Engineer: The target is a DUF7661 domain-containing protein from Nitrospirota, possibly just one domain of it: MSDLKAESLSFDVFGRMMQAKRIDGRWQLFLVGAEGKKRPVPDVSVPPHLSAEELLTFLDDLYHEFASPSHPSVRRC

The starting binder is a nanobody: EVQLVESGGGLVQPGGSLRLSCTTSTSLSRLFYVGWYRQAPGKQRELVASILRSGNLNYADSMKGRFTISRDNARNTVFLEMNNLTTEDTAVYYCNAIRIRPGRRVDHYWGQGTQVTVSS

Backbone model:
Amino acid sequence: MSDLKAESLSFDVFGRMMQAKRIDGRWQLFLVGAEGKKRPVPDVSVPPHLSAEELLTFLDDLYHEFASPSHPSVRRC
Amino acid sequence: EVQLVESGGGLVQPGGSLRLSCTTSTSLSRLFYVGWYRQAPGKQRELVASILRSGNLNYADSMKGRFTISRDNARNTVFLEMNNLTTEDTAVYYCNAIRIRPGRRVDHYWGQGTQVTVSS
């Protein structure tokens, strides 16, 4: 599988757009603003060996306080 | 705080087997991830295997087919079965767990480690 080789993955995190990039064998997270500008998410230690599916679950757990009836789960884009 | 206690290390001959245990002070369902890392003298710590709360398994390529990670949720214990050991498997083996807490905090926990020595 080439999930760990993916340059970047996009997620709808309870209505907020986020991107995960594979850099130096590690996942780095970014918020994607209204203008498409990416801001790094600081101070989140993502386990380095997560697959894309596991990263989706990680984000769902991490940001679950933002779940709502209109955004009940994290979705991959 | 989550405490992790490793056991099952020791001296074994090449070709032998060992079973490592990691008992956690909290339910495994509260942990996103429990995994095993190892560190040989003069080497960096490396992932051996991990098991996610979902049950998904991950193995480092070099351990594939020889090592098996499993868990017993009722006993809050994660196991690493190591078979067909070689001298290159000699290392301190560490249990690692990750908990995702309210407020977007990711906490990492480590055990003290258990020595595995493979020697003829």

Where do they meet?

Analyst: The site spans a target loop, from Val44 to Ser51, and a helical stretch from Glu54 to Phe66. Binder Phe32 rests on target Leu50, Thr57 and Phe58, while CDR3 covers target Pro47, Phe58, Leu62, Tyr63 and Phe66. Numbering is sequential along each chain and follows no antibody scheme. All structures and binding outcomes here are computed, with no experimental measurement behind them.

Engineer: With the starting design as the reference, what does binder Asn56 to Arg do in CDR2?

Analyst: Predicted binding is about unchanged. Asn56 only grazes target Glu54. The arginine lies against target Glu53, and binder Tyr33 picks up target Pro47, but these additions bring no clear advantage, so the change is not kept.

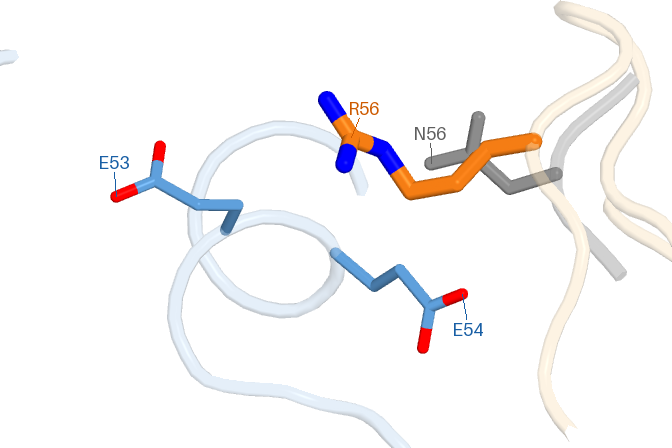
Binder Asn56 to Arg near target Glu53 and Glu54, with the old side chain gray, the new one orange and target residues blue. These views use one predicted model apiece and draw its polar contacts as dashes; only those that persist from model to model count as bonds in the text.

Engineer: And Gly103 to Val, in CDR3?

Analyst: This mutant is predicted to bind worse. Gly103 brushes target Glu65, and with valine the binder has no reliable placement. A branched side chain may restrict this version of the loop, though that faint contact does not establish a cause.

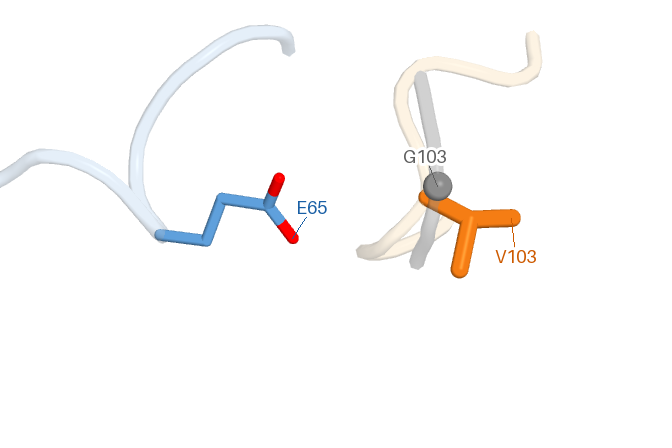
Binder Gly103 to Val beside target Glu65.

Engineer: What about its neighbor, Arg104 to Ile?

Analyst: Predicted binding stays about level. Isoleucine loses the salt bridge to target Glu65 but still covers target Leu62, Tyr63 and Phe66. Binder Phe32 and Tyr33 also gain target Pro47, and binder Leu52 gains target Leu50. Nonpolar packing may make up for the lost charge pair. The reference keeps arginine.

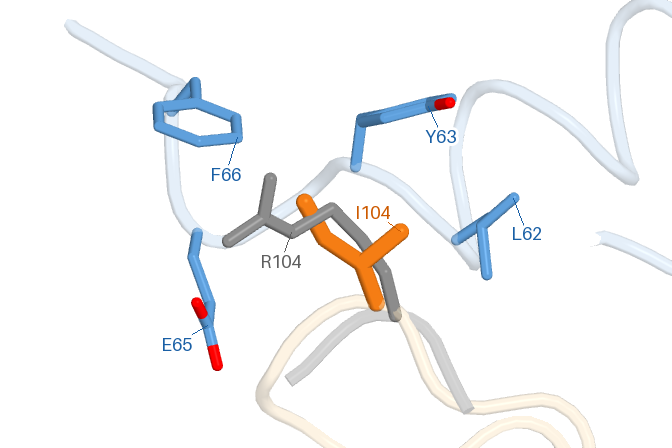
Binder Arg104 to Ile with target Leu62, Tyr63, Glu65 and Phe66.

Engineer: How does Asn58 to Ser fare in CDR2?

Analyst: It is predicted to bind about as well as the reference. Asn58 hydrogen-bonds to the backbone of target His49, whereas the shorter serine merely skims target Glu54. That hydrogen bond appears dispensable.

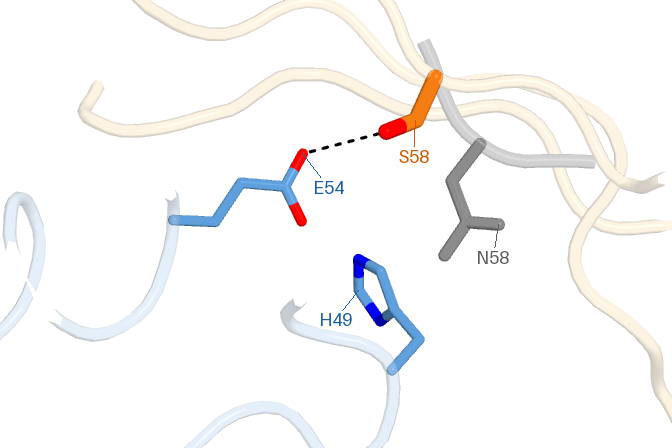
Binder Asn58 to Ser with target His49 and Glu54.

Engineer: In CDR1, what happens with Phe32 to Asp?

Analyst: Predicted binding is sharply reduced. The phenyl ring sits against target Leu50, Thr57 and Phe58, and the aspartate mutant finds no convincing bound arrangement. A small, charged group is probably a poor substitute on this largely nonpolar patch, where it would have to give up water.

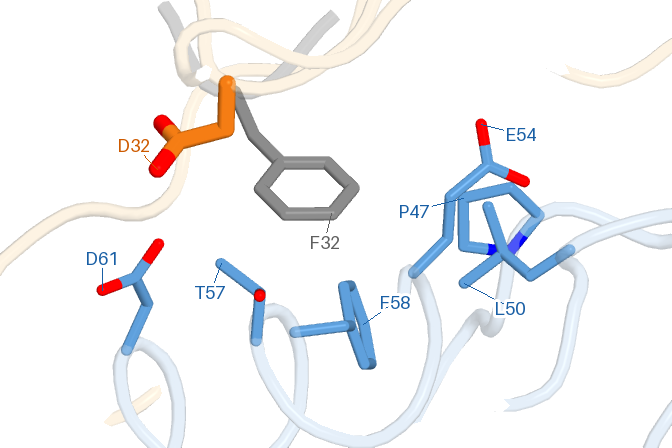
Binder Phe32 to Asp among target Pro47, Leu50, Glu54, Thr57, Phe58 and Asp61.

Engineer: What does Ile100 to Trp do in CDR3?

Analyst: The mutant is predicted to bind far worse. Ile100 fits against target Phe58, Asp61 and Leu62. With tryptophan the binder's position becomes uncertain, which suggests that the large double ring is hard to accommodate there.

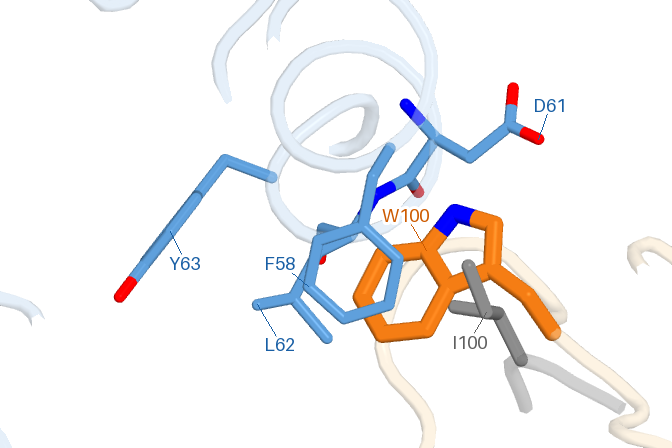
Binder Ile100 to Trp, overlaid on the reference pose, with target Phe58, Asp61, Leu62 and Tyr63.

Engineer: And Arg104 to Phe?

Analyst: Predicted binding falls steeply. No dependable pose replaces arginine's packing on target Leu62, Tyr63 and Phe66 or its pairing with Glu65. Since isoleucine is tolerated, charge loss alone is an unlikely explanation. The rigid, flat ring may be the wrong shape.

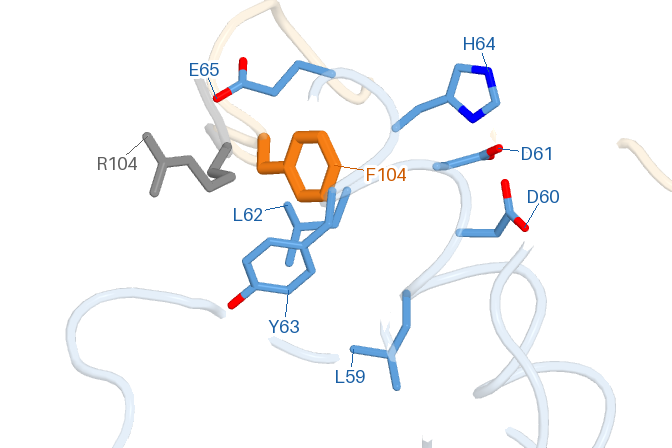
Binder Arg104 to Phe, overlaid on the reference pose, with target Leu59 through Glu65.

Engineer: What about Arg53 to Ser in CDR2?

Analyst: There is little difference in predicted binding. The salt bridge to target Asp61 disappears, and serine makes no lasting contact. Salt bridges can contribute little overall, because both partners also interact well with water, and that may apply here.

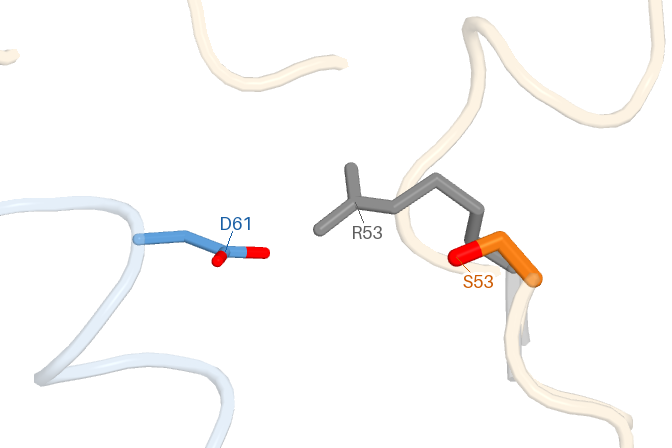
Binder Arg53 to Ser beside target Asp61.

Engineer: Back in CDR3, how does Ile100 to Tyr compare?

Analyst: Predicted binding is greatly reduced. Isoleucine's fit against target Phe58, Asp61 and Leu62 gives way to an unresolved placement. Together with the tryptophan mutant, this points to limited room for aromatic side chains.

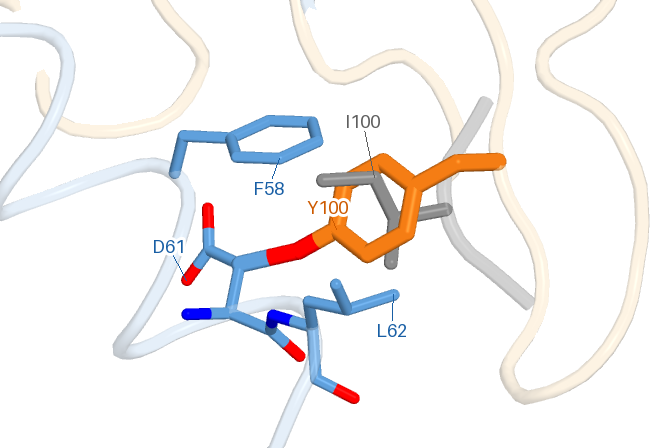
Binder Ile100 to Tyr with target Phe58, Asp61 and Leu62.

Engineer: And Gly103 to His?

Analyst: Predicted binding is essentially unchanged. Glycine's light touch on target Glu65 goes, histidine finds no stable partner, and binder Tyr33 gains target Pro47. The position evidently can accept a side chain, so size alone does not explain the valine result.

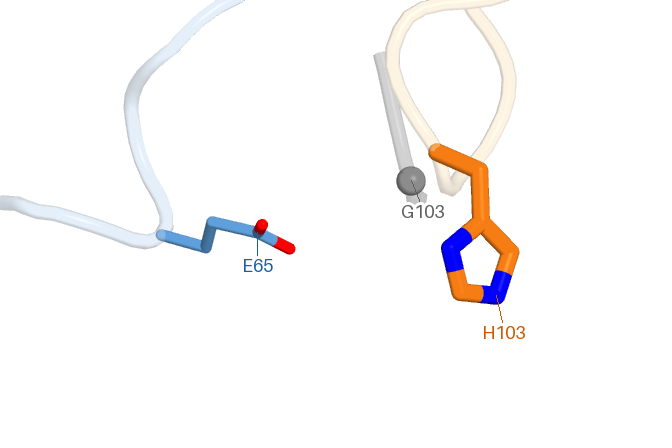
Binder Gly103 to His beside target Glu65.

Engineer: What comes of Arg104 to Trp?

Analyst: It is predicted to bind worse. Arginine reaches across target Leu62, Tyr63, Glu65 and Phe66, while this mutant cannot be placed with confidence. The penalty is smaller than with phenylalanine, so I suspect aromatic shape more than sheer bulk.

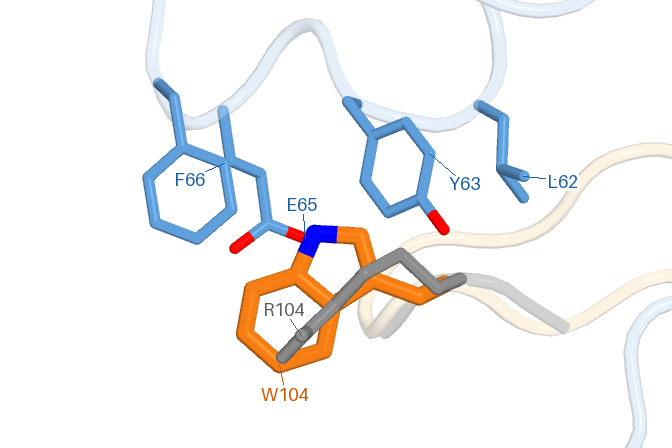
Binder Arg104 to Trp with target Leu62, Tyr63, Glu65 and Phe66.

Engineer: Suppose Phe32 to Asn, Ile98 to Arg, Gly103 to Pro and Arg104 to Tyr come together.

Analyst: That mutant is predicted to bind far worse, and it has no trustworthy pose. It replaces the ring on target Leu50 and Phe58, the CDR3 isoleucine on target Pro47, and the glycine and arginine near target Glu65. The changes at 32 and 104 resemble earlier unfavorable ones, but their shares cannot be separated.

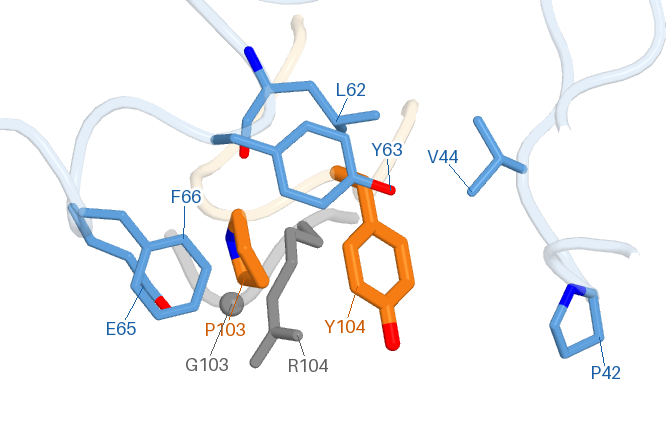
Binder Arg104 to Tyr and Gly103 to Pro, overlaid on the reference pose, with target Pro42, Val44, Leu62, Tyr63, Glu65 and Phe66.

Engineer: What does His108 to Asp do, further along CDR3?

Analyst: Predicted binding is improved, and this mutant becomes the reference. Histidine touches and hydrogen-bonds to target Ser45, whereas aspartate has no persistent contact. Elsewhere, binder Ser50 gains a hydrogen bond to target Glu54, binder Leu52 meets target Thr57, and binder Asn58 loses its bond to the backbone of target His49. The benefit may be indirect, since aspartate's own contacts do not explain it.

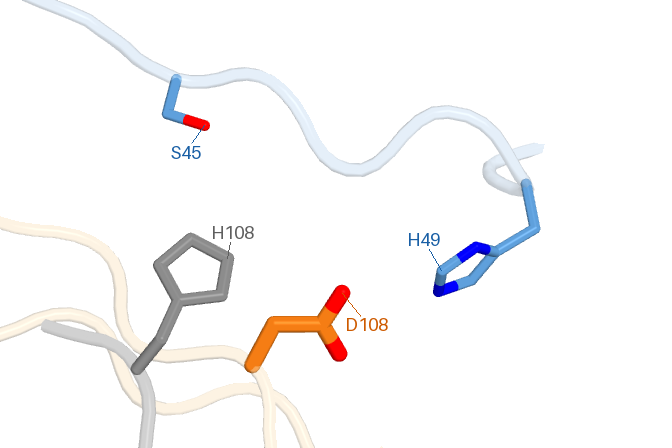
Binder His108 to Asp with target Ser45 and His49.

Engineer: On that reference, what about Phe32 to Pro?

Analyst: Predicted binding is reduced. The ring here covers target Leu50, Thr57, Phe58 and Asp61. Proline only just reaches target Leu62, and the binder shifts. As with aspartate, losing the broad aromatic surface is a plausible cause.

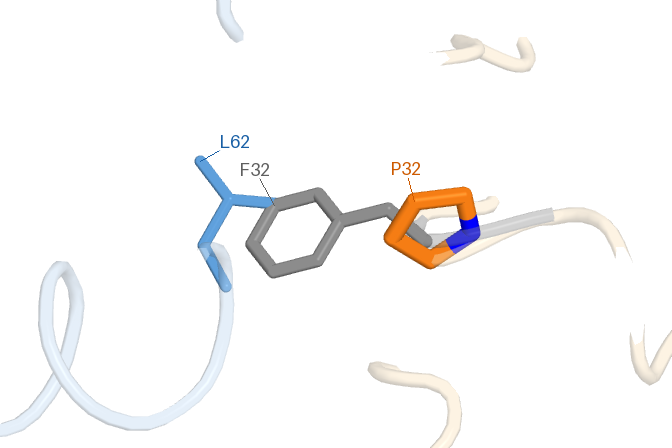
Binder Phe32 to Pro near target Leu62, with the old binder overlaid on the new pose.

Engineer: How about combining Asn58 to Glu, Ile98 to Met, Arg104 to Lys and Val106 to Phe?

Analyst: The combination is predicted to bind much worse. In the reference, binder Asn58 lies against target Glu54, Ile98 against target Pro47, Val106 against target Pro47 and Phe58, and Arg104 around target Tyr63. The mutant has no well-defined pose. Charge repulsion at 58 or crowding at 106 could contribute, but neither is isolated.

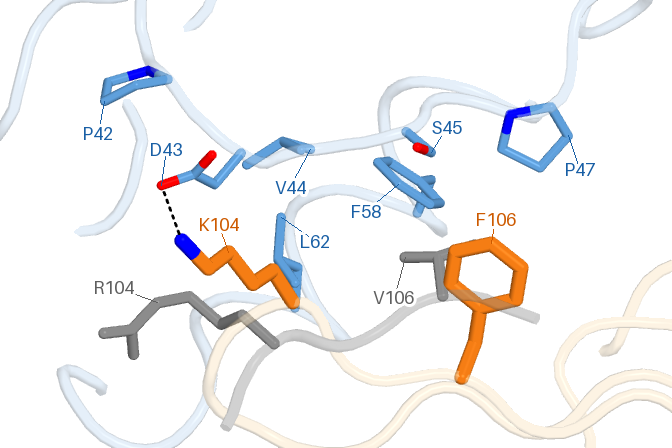
Binder Arg104 to Lys and Val106 to Phe with target Pro42 through Ser45, Pro47, Phe58 and Leu62.

Engineer: And Asp108 to Glu?

Analyst: Predicted binding holds about steady. Neither acidic side chain keeps a contact with the target here, so the extra length seems to matter little. Asp108 stays.

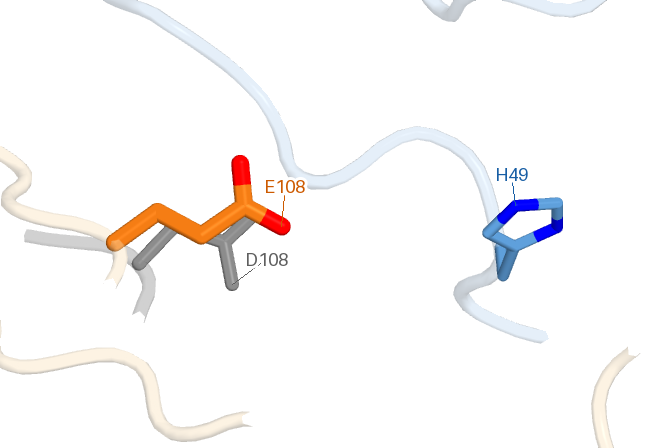
Binder Asp108 to Glu with target His49.

Engineer: What happens with Leu31 to Ile in CDR1, Asn56 to Arg and Leu57 to Ile in CDR2, and Ile100 to Pro in CDR3?

Analyst: This mutant is predicted to bind better, and all four changes enter the reference. Position 56, previously without a stable contact, now lies against target Glu54, forms a salt bridge with it and hydrogen-bonds to the backbone of target His49. Compact Pro100 keeps isoleucine's contacts with target Phe58, Asp61 and Leu62. Positions 31 and 57 have no regular target partner before or after.

The pose also shifts. Binder Phe32 gains target Pro47, and binder Tyr33 trades target Leu50 for Pro47 and Pro48. Binder Tyr37 leaves target His49, and binder Ser50 loses its bond to target Glu54. Arg56 looks useful, but alone it was neutral in the starting design, so the credit belongs to the group.

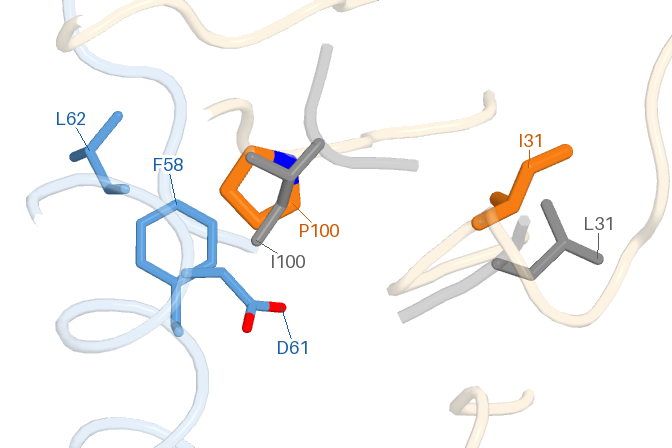
Binder Ile100 to Pro and Leu31 to Ile with target Phe58, Asp61 and Leu62.

Engineer: From there, what about Leu52 to Gly in CDR2, with Pro100 to Thr, Arg101 to Ser and Gly103 to Pro?

Analyst: Predicted binding is heavily reduced. Glycine gives up Leu52's packing on target Leu50 and Glu54, Thr100 retains only target Leu62, and positions 101 and 103 lose their glancing contacts. The binder moves, separating its Phe32 from target Pro47 and its Tyr33 from target Pro48, and breaking Arg56's bond to target His49. This widespread loss probably explains the result, without singling out one change.

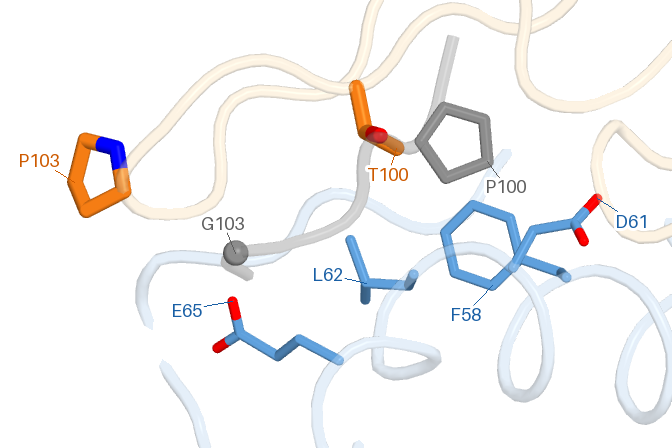
Binder Pro100 to Thr and Gly103 to Pro with target Phe58, Asp61, Leu62 and Glu65.

Engineer: What does Gly103 to Val do on the current reference?

Analyst: Here it improves predicted binding, and it is kept. Like glycine, valine only grazes target Leu62 and Glu65. However, binder Pro102 now rests on target His64 and forms a backbone-to-backbone hydrogen bond with target Glu65. The same change was unfavorable in the starting design, so its effect depends on the surrounding sequence. Perhaps it steadies a useful shape in the loop that now carries Pro100.

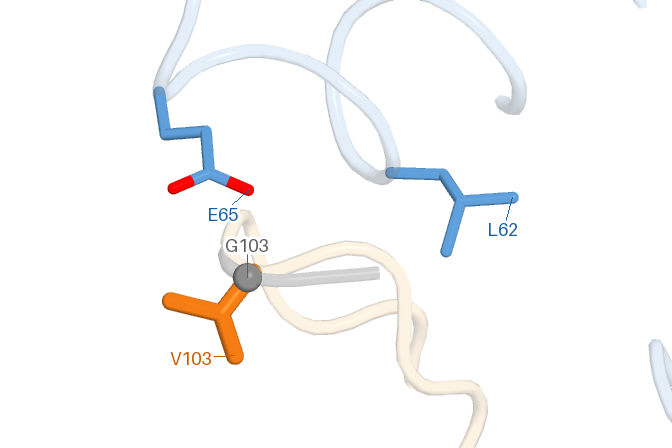
Binder Gly103 to Val with target Leu62 and Glu65.

Engineer: Which design comes out best overall?

Analyst: That one, which is predicted to bind far better than the start. It carries Leu31 to Ile, Asn56 to Arg, Leu57 to Ile, Ile100 to Pro, Gly103 to Val and His108 to Asp: EVQLVESGGGLVQPGGSLRLSCTTSTSLSRIFYVGWYRQAPGKQRELVASILRSGRINYADSMKGRFTISRDNARNTVFLEMNNLTTEDTAVYYCNAIRPRPVRRVDDYWGQGTQVTVSS

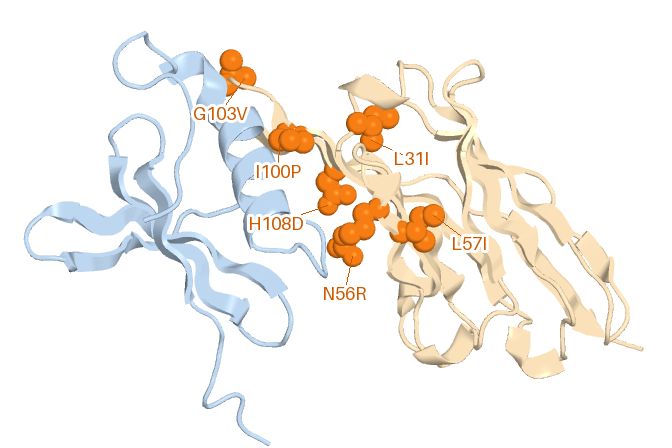
The final complex, with the target pale blue, the binder pale orange and side chains that differ from the start as orange spheres.

Engineer: So what does this target want from a binder?

Analyst: The predictions favor closely fitted nonpolar packing around target Pro47, Leu50, Phe58 and Leu62. That means a phenyl ring at binder position 32 and a compact residue, isoleucine or proline, at 100, supported by binder Tyr33, Leu52, Ile98 and Val106. At 104, arginine or isoleucine can cover target Tyr63 and Phe66.

Around that core, the favored design pairs binder Arg56 with target Glu54 and His49, and the binder's Pro102 backbone with target Glu65. It has an acidic residue at 108, which in the final complex hydrogen-bonds to target Ser45. The salt bridges from binder Arg53 and Arg104 each appear individually dispensable.

The predictions disfavor aspartate or proline at 32 and aromatic rings at 100 or 104. They favor valine at 103 only alongside the other retained changes, so a loop change is best judged in the design that will carry it.